Let's begin with the surface that the binder covers: a patch built mostly of strands, where isoleucines and valines lie among polar and charged side chains. It belongs to the chemotaxis protein CheW from Eubacteriales, and the binder is a nanobody of 118 residues. Every structure and every effect on binding here comes from computation, with no experiment behind it.

Here is the target: MAIRQFVKFTVGDAEFGVEISQVREIIKLQEMVKVPDAPAYIEGLMNLRGSVLTVYNLRKRLGMQDKEFDENCKIITVYHNDLLVGFTVDSVNEIIRIDDERIEDTPASVPNVDRKFISKVVKLDENRLMIVLDLTNVFSPDEETEIREFISKNENKVLQ

And here is the starting nanobody: EVQLVESGGGVVQPGGSLRLSCAASGFTISPYFMAWYRQAAGIERELIASIWSDGETYYVDSVKGRFTISRDNSENTMYLQMNSLRAEDTGLYYCARYSLDGQLSIYWGQGTLVTVSS

Modelled complex:
């Protein structure tokens, strides 16, 4: 019997969780180099202390209505293999402990969220669910290839 | 100002022990979630141990049974006791404090190097 530890964050009206062991940093938005040829959910590339961070707009990736970033917005960074990737979220709320028995496998449907991004769900209370994402495995092989090309083409400009 | 200063790293033989310290200043450690992270060369920083405000501790499988996280509120210091050290434990060890003040943020120390080699 195990206790799982999550970072809870918000995108739109939904509460999400990512295992704390996946999280590298939680940072504020900073200037980014735009990549015009990228899919809309790629916000750009960022210089994070000498490393290139690809910034993914999680709200757009989930098909939610677009929203301008405000001061509450954060980037959660993870590694996908050897790539440093960031995901914009509306706010980062808390760290929680959940008994493994309360963590349920993916339900048949979760409103307004594409099922392929959902790892598990957690019932926070009678009326609230937390959708567990695996941020280390959100990218397809094609998407990973695109990200590596974006970094290669723009590395000098981003790191200046 | 919030500061975290790690110490206690060094060179040790396999099977040996080290105790790392994370001295905190600018805040009192007792009400915070705090953690130790480890970064091996060429690898991303990984969470290895955490201690919650109520004193409960959690460990990743690779260190469970060998490492012990603790804190001493009177010294305002968090510790990591590392026993039965292995070559794969070599890396830069960071302490971290998670702050929840309307928004979650992480404060990092500068790290202390642990080298496990014969």
């Amino acid at each position: 019997m195990a206790i799982r530890q999550f970072v809870k964050f918000t995108v739109g009206d939904a509460e999400f969780g990512v295992e704390i062991s996946q999280v590298r940093e939680i940072i504020k938005l900073q200037e980014m180099v735009k990549v015009p040829d990228a899919p809309a959910y790629i916000e750009g590339l960022m210089n994070l202390r000498g490393s290139v961070l690809t910034v993914y707009n999680l709200r757009k990736r989930l098909g939610m209505q677009d929203k301008e970033f405000d001061e509450n917005c954060k980037i959660i960074t993870v590694y996908h293999n050897d790539l440093l990737v960031g995901f914009t979220v509306d706010s980062v709320n808390e760290i929680i402990r959940i008994d493994d028995e309360r963590i349920e496998d993916t339900p048949a449907s979760v409103p307004n969220v594409d099922r392929k991004f959902i790892s598990k769900v957690v019932k926070l209370d009678e009326n609230r669910l937390m959708i567990v994402l695996d941020l280390t495995n959100v990218f397809s092989p094609d998407e990973e290839t695109e990200i590596r090309e974006f970094i290669s083409k723009n590395e000098n400009k981003v790191l200046q | 100002e919030v500061q975290l200063v790690e110490s206690g790293g060094g060179v040790v033989q396999p099977g040996g022990s080290l105790r790392l310290s994370c001295a905190a200043s600018g805040f009192t450690i007792s009400p915070y979630f705090m953690a130790w992270y480890r970064q091996a060369a060429g690898i991303e920083r990984e969470l290895i141990a955490s201690i919650w405000s109520d004193g409960e501790t959690y460990y990743v499988d690779s260190v469970k049974g060998r490492f012990t996280i603790s804190r001493d509120n009177s010294e305002n210091t968090m510790y990591l006791q590392m026993n039965s050290l292995r070559a794969e434990d070599t890396g830069l060890y960071y302490c971290a404090r998670y702050s929840l003040d309307g928004q979650l943020s992480i404060y990092w120390g500068q790290g202390t190097l642990v080298t496990v080699s014969s």

Residues are numbered straight along each chain, without an antibody scheme. Each variant is made from the best design so far, which we'll call the parent.

We start in CDR2 with Y58S, replacing a tyrosine that rests against I3, Q5 and R97 of the target. This variant is predicted to bind far less tightly than the parent. No reliable pose emerges, so we have no new contacts to inspect, but serine is presumably too small to cover what the ring covers.

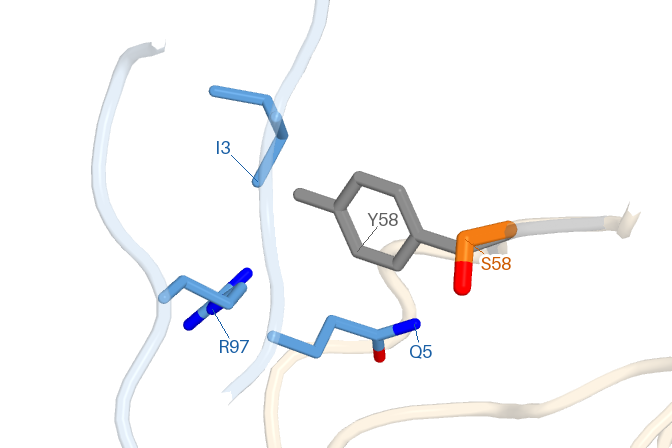
Y58S is laid onto the parent's pose beside target I3, Q5 and R97, with the old side chain gray, the new one orange and the target's residues blue. Each close-up shows one of several predicted models, with close polar atoms joined by dashes; the text follows the consensus of the predictions, so the two can differ.

Over in CDR3, Y98V replaces a ring that lies against target I20 and I95. Predicted binding goes sharply downward. The complex has no dependable arrangement, and a likely reason is that valine, although hydrophobic, cannot reach across to those isoleucines.

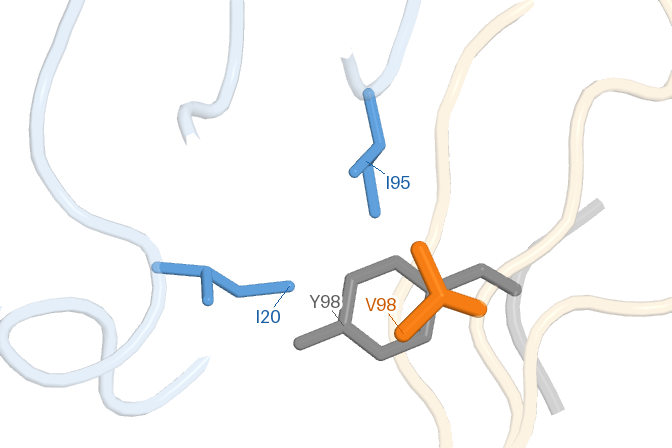
Y98V is shown with target I20 and I95.

Now take W52Y, in CDR2. The tryptophan hydrogen bonds to target Q5 and presses against Q5, I95, I96 and R97. The modeling suggests that this substitution greatly loosens binding. The binder's placement becomes uncertain, perhaps because a single ring cannot supply the same breadth and hydrogen bond geometry.

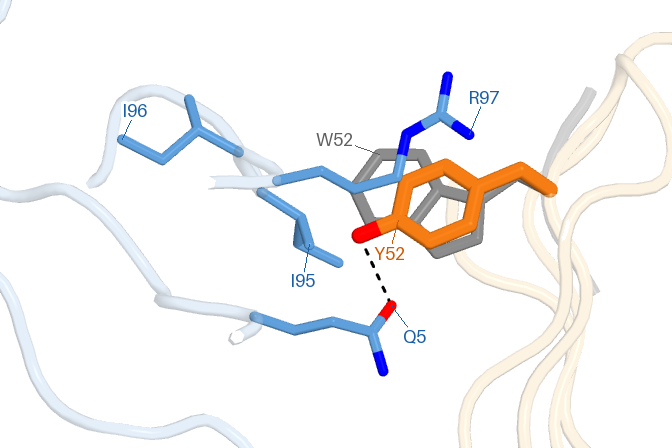
W52Y is shown with target Q5, I95, I96 and R97.

Two residues along, D54Q replaces an aspartate that forms a salt bridge with target R97. Carrying it, the nanobody is expected to be a much weaker binder than the parent. There is no trustworthy pose. Glutamine can hydrogen bond but is neutral, so I infer that the charge matters.

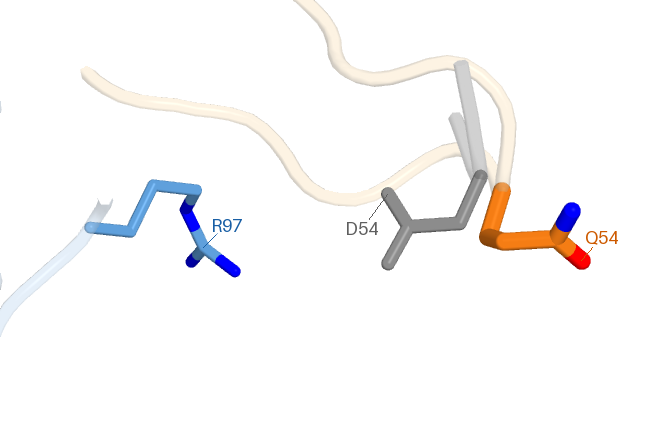
D54Q is shown beside target R97.

W52M puts methionine where the tryptophan meets target Q5 and the strand from I95 to R97. Swapped into the parent, it severely impairs predicted binding. No clear binding mode appears, which suggests that a flexible hydrophobic chain cannot stand in for a broad, rigid ring system.

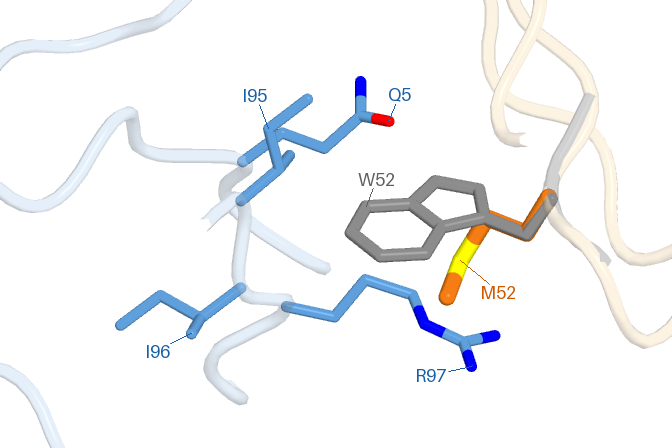
W52M is laid onto the parent's pose, with target Q5, I95, I96 and R97.

L100S changes a CDR3 leucine that only grazes target N93. The computed effect on binding is favorable. Serine also just brushes N93, so the contacts don't explain the gain, though a small polar group may suit a spot where leucine has little to bury itself against. L100S goes forward into the parent.

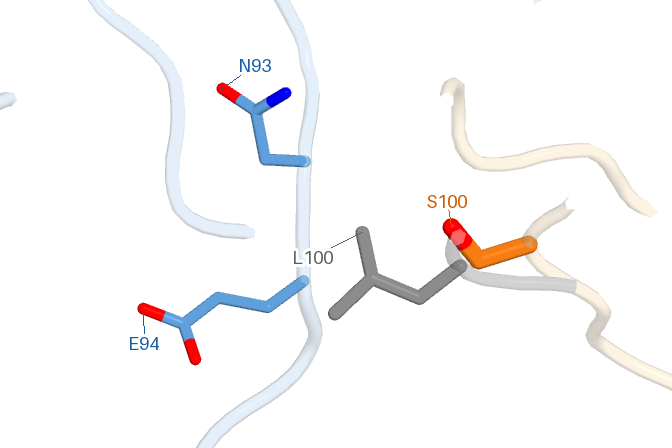
L100S is shown with target N93 and E94.

S50N changes a CDR2 serine that hydrogen bonds to target Q5. By the prediction, this variant binds more tightly than the parent. The asparagine itself hardly reaches Q5, but the framework makes new contacts: binder E44 forms a salt bridge with target R49, and binder R45 gains a backbone hydrogen bond to target R24 and a salt bridge with target E25. Meanwhile, binder L104 loses touch with target I95. The benefit may come from a shift in how the whole nanobody sits. The parent now carries L100S+S50N.

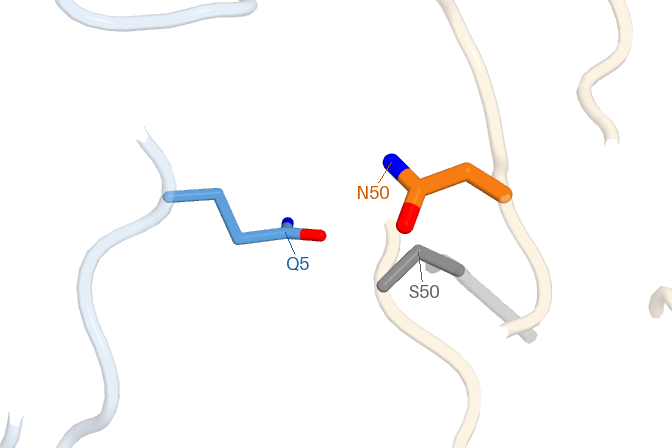
S50N is shown beside target Q5.

Y58K brings lysine to the place where tyrosine covers target I3, Q5 and R97. The direction for predicted binding is steeply downward. We get no credible pose, and plausibly the loss of the ring is compounded by a positive charge next to the target's arginine.

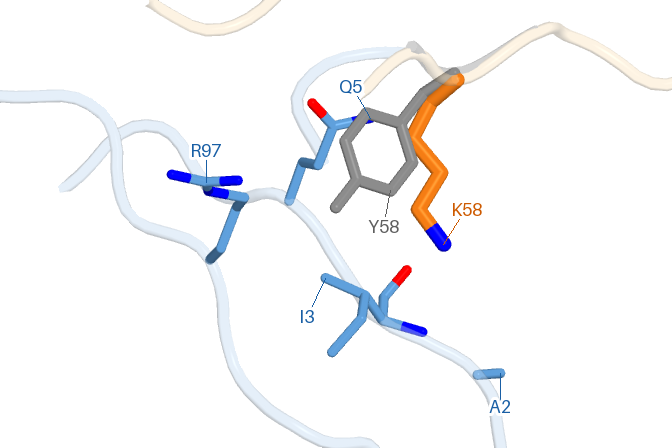
Y58K is laid onto the parent's pose, with target A2, I3, Q5 and R97.

In CDR3, Q103H replaces a glutamine that touches target N72 and S91 and hydrogen bonds to target K74. The modeled complex suggests that this loosens binding. Histidine contacts N72 and hydrogen bonds to it, but lets go of K74 and S91. The new bond apparently does not repay those losses, and glutamine stays.

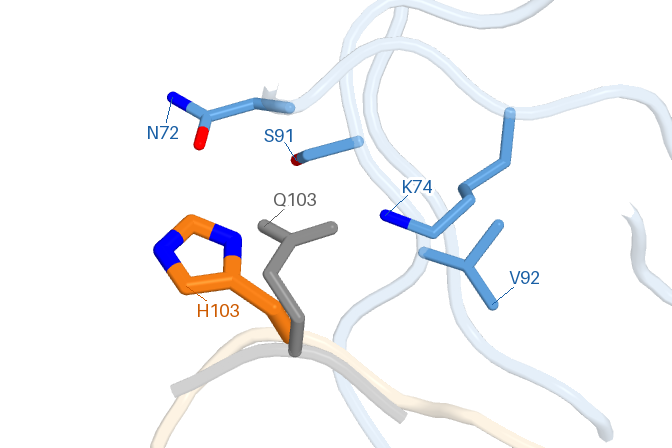
Q103H is shown with target N72, K74, S91 and V92.

W52E places an acid where the tryptophan lies against target Q5, I95, I96 and R97. With it, the nanobody is predicted to be a far weaker binder than the parent. The pose is unresolved. You could imagine glutamate pairing with R97, but any such attraction seems a poor exchange for the tryptophan's packing.

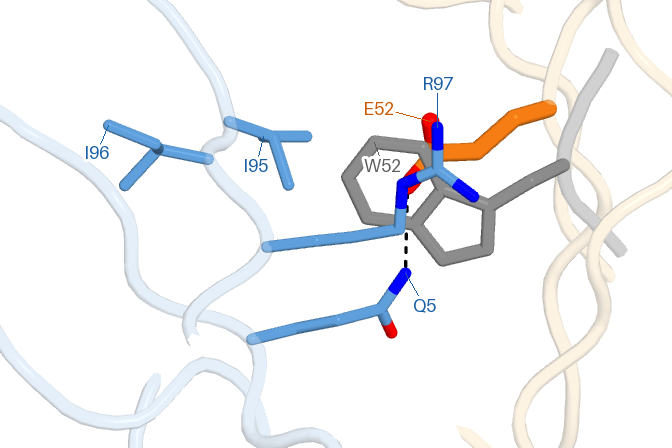
W52E is shown with target Q5, I95, I96 and R97.

W52Y now comes up on the L100S+S50N parent, where the tryptophan still bonds to target Q5 and covers I95 through R97. The swap badly impairs computed binding. Once more there is no reliable pose, so the two adopted substitutions don't appear to make up for the smaller ring.

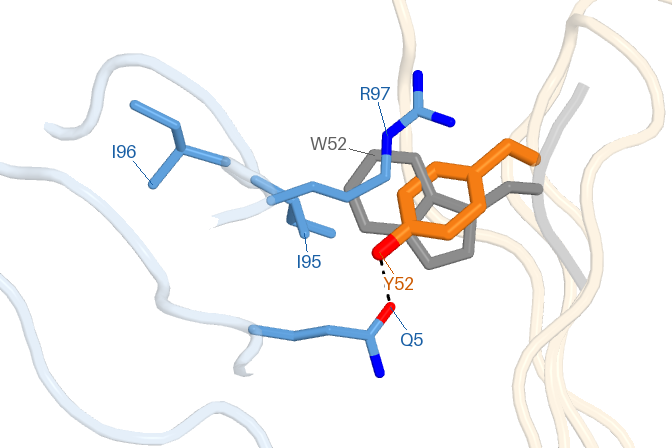
W52Y is drawn among target Q5, I95, I96 and R97.

W52Q offers an amide in place of that same tryptophan, with its hydrogen bond to target Q5 and its packing along the strand. The predicted effect is strongly detrimental. The binder cannot be placed with confidence, and I take it that the ability to hydrogen bond is insufficient without the broad surface.

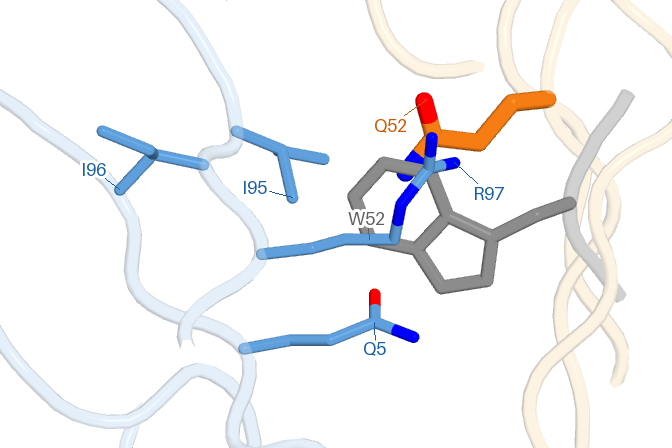
W52Q is shown with target Q5, I95, I96 and R97.

Y98F removes just the hydroxyl from the CDR3 ring that lies against target I20 and I95. This variant is expected to bind more tightly than the parent. Phenylalanine keeps both isoleucine contacts. Elsewhere, binder E44 gains a backbone hydrogen bond to target R24, binder N50 bonds to target Q5, and binder L104 regains target I95. Set beside the valine result, this suggests that the site needs a ring's reach and prefers that ring nonpolar. The parent becomes L100S+S50N+Y98F.

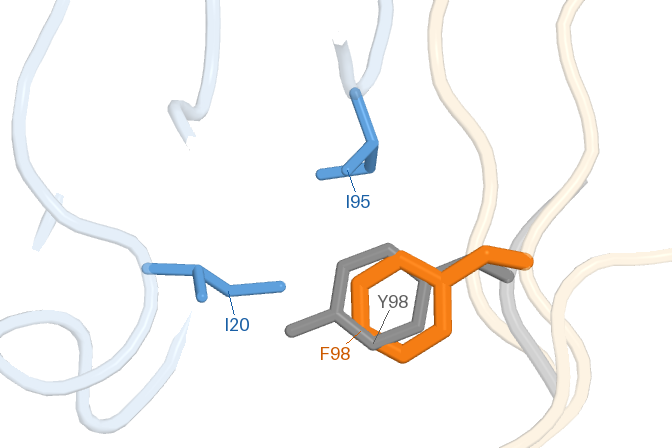
Y98F is shown with target I20 and I95.

Y58D exchanges the tyrosine over target I3, Q5 and R97 for a short acid. Predicted binding falls a long way, and no dependable pose is found. Serine, lysine and aspartate all fare badly here, which points to the missing ring as the shared problem, whatever the charge.

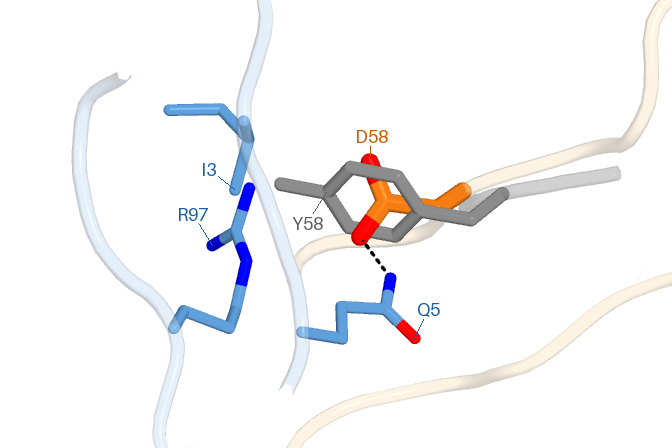
Y58D is shown with target I3, Q5 and R97.

Y58W puts a larger aromatic in place of that ring on target I3, Q5 and R97. The model suggests looser binding than the parent's, though the drop is less severe than with the nonaromatic replacements. Tryptophan keeps Q5 and reaches target S21, but gives up I3 and R97. Binder L104 picks up target V7 and I26, while binder E44 loses its backbone bond to target R24. An aromatic seems enough to preserve a pose, with tyrosine the better fit.

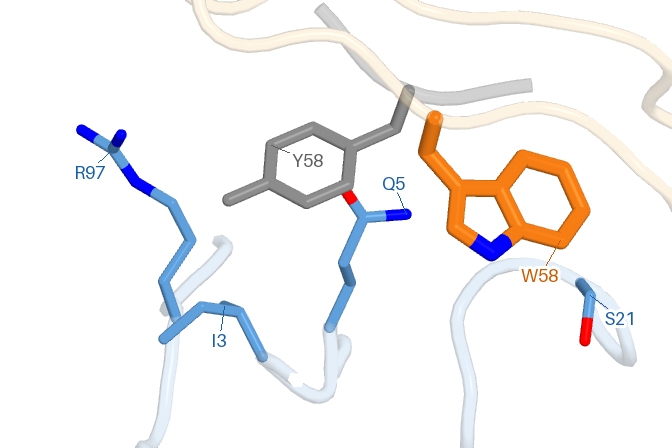
Y58W is shown with target I3, Q5, S21 and R97.

W52E returns, this time with F98 in the parent, replacing the tryptophan that spans target Q5, I95, I96 and R97. Carrying it, the nanobody is computed to be a much weaker binder. It again lacks a convincing pose, probably because a small charged group suits those isoleucines poorly in either background.

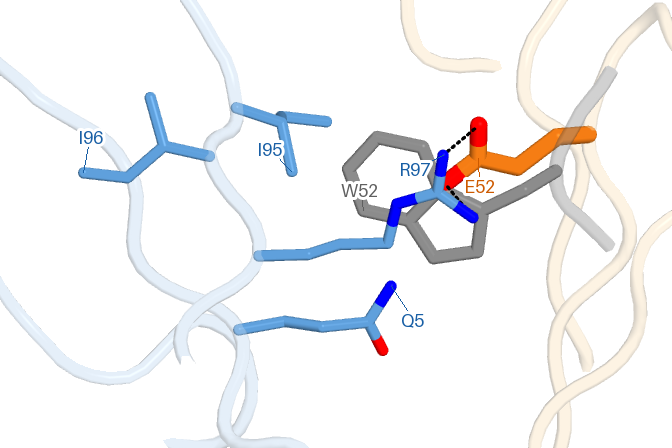
W52E is drawn among target Q5, I95, I96 and R97.

N50T replaces the CDR2 asparagine that now hydrogen bonds to target Q5. Swapped into the parent, it greatly impairs predicted binding. Yet threonine keeps that bond and also packs against Q5, while binder L47 gains target S21 and binder L104 gains target V7 and I26. The losses lie in the framework: binder I43 leaves target Y79, and binder E44 loses its backbone bond to target R24, although it also escapes the like charge of target E25. These contacts don't readily explain so large a drop. As with serine, the nanobody may sit less well than it does with asparagine, so N50 stays.

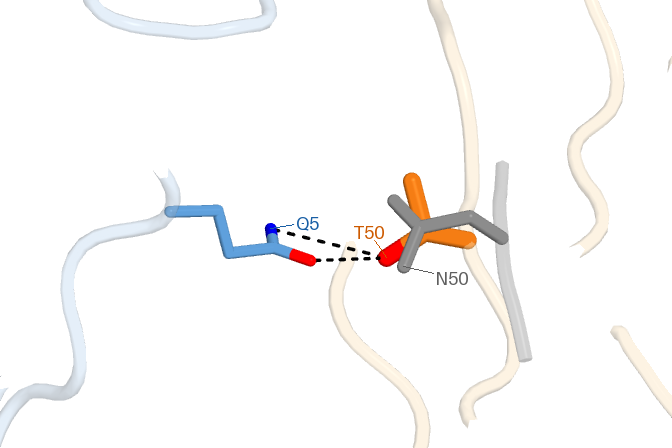
N50T is shown beside target Q5.

That leaves L100S+S50N+Y98F as the best design overall. It has a confidently modeled interface and is predicted to bind far better than the start.

Here is its sequence: EVQLVESGGGVVQPGGSLRLSCAASGFTISPYFMAWYRQAAGIERELIANIWSDGETYYVDSVKGRFTISRDNSENTMYLQMNSLRAEDTGLYYCARFSSDGQLSIYWGQGTLVTVSS

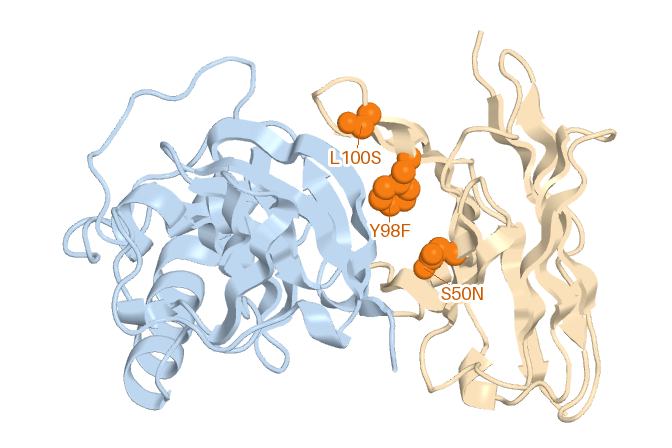
The whole final complex has the target in pale blue and the binder in pale orange, with the side chains that differ from the start as orange spheres.

So what does this target want from a binder? Around target Q5 and R97, the predictions favor a CDR2 with tryptophan at 52, tyrosine at 58, asparagine at 50 and a negative charge at 54. Against target I20 and I95, they favor a nonpolar ring at binder position 98. Further along CDR3, they prefer glutamine at 103 and a small polar serine at 100, which in the final model hydrogen bonds to the backbone of target N93.

Other binder residues support the interface, though no variant tests them. F33 shares the two isoleucines with F98, E56 also pairs with target R97, L104 makes backbone hydrogen bonds to target V92 and N93, and framework I43 and E44 rest against target Y79.

The predictions argue against trading away binder W52, even for tyrosine, and against losing the ring at 58 or 98, enlarging it at 58, neutralizing 54, or placing threonine at 50 or histidine at 103. Above all, they favor well-fitted aromatic rings over the target's isoleucines, with an acid close by to meet its R97.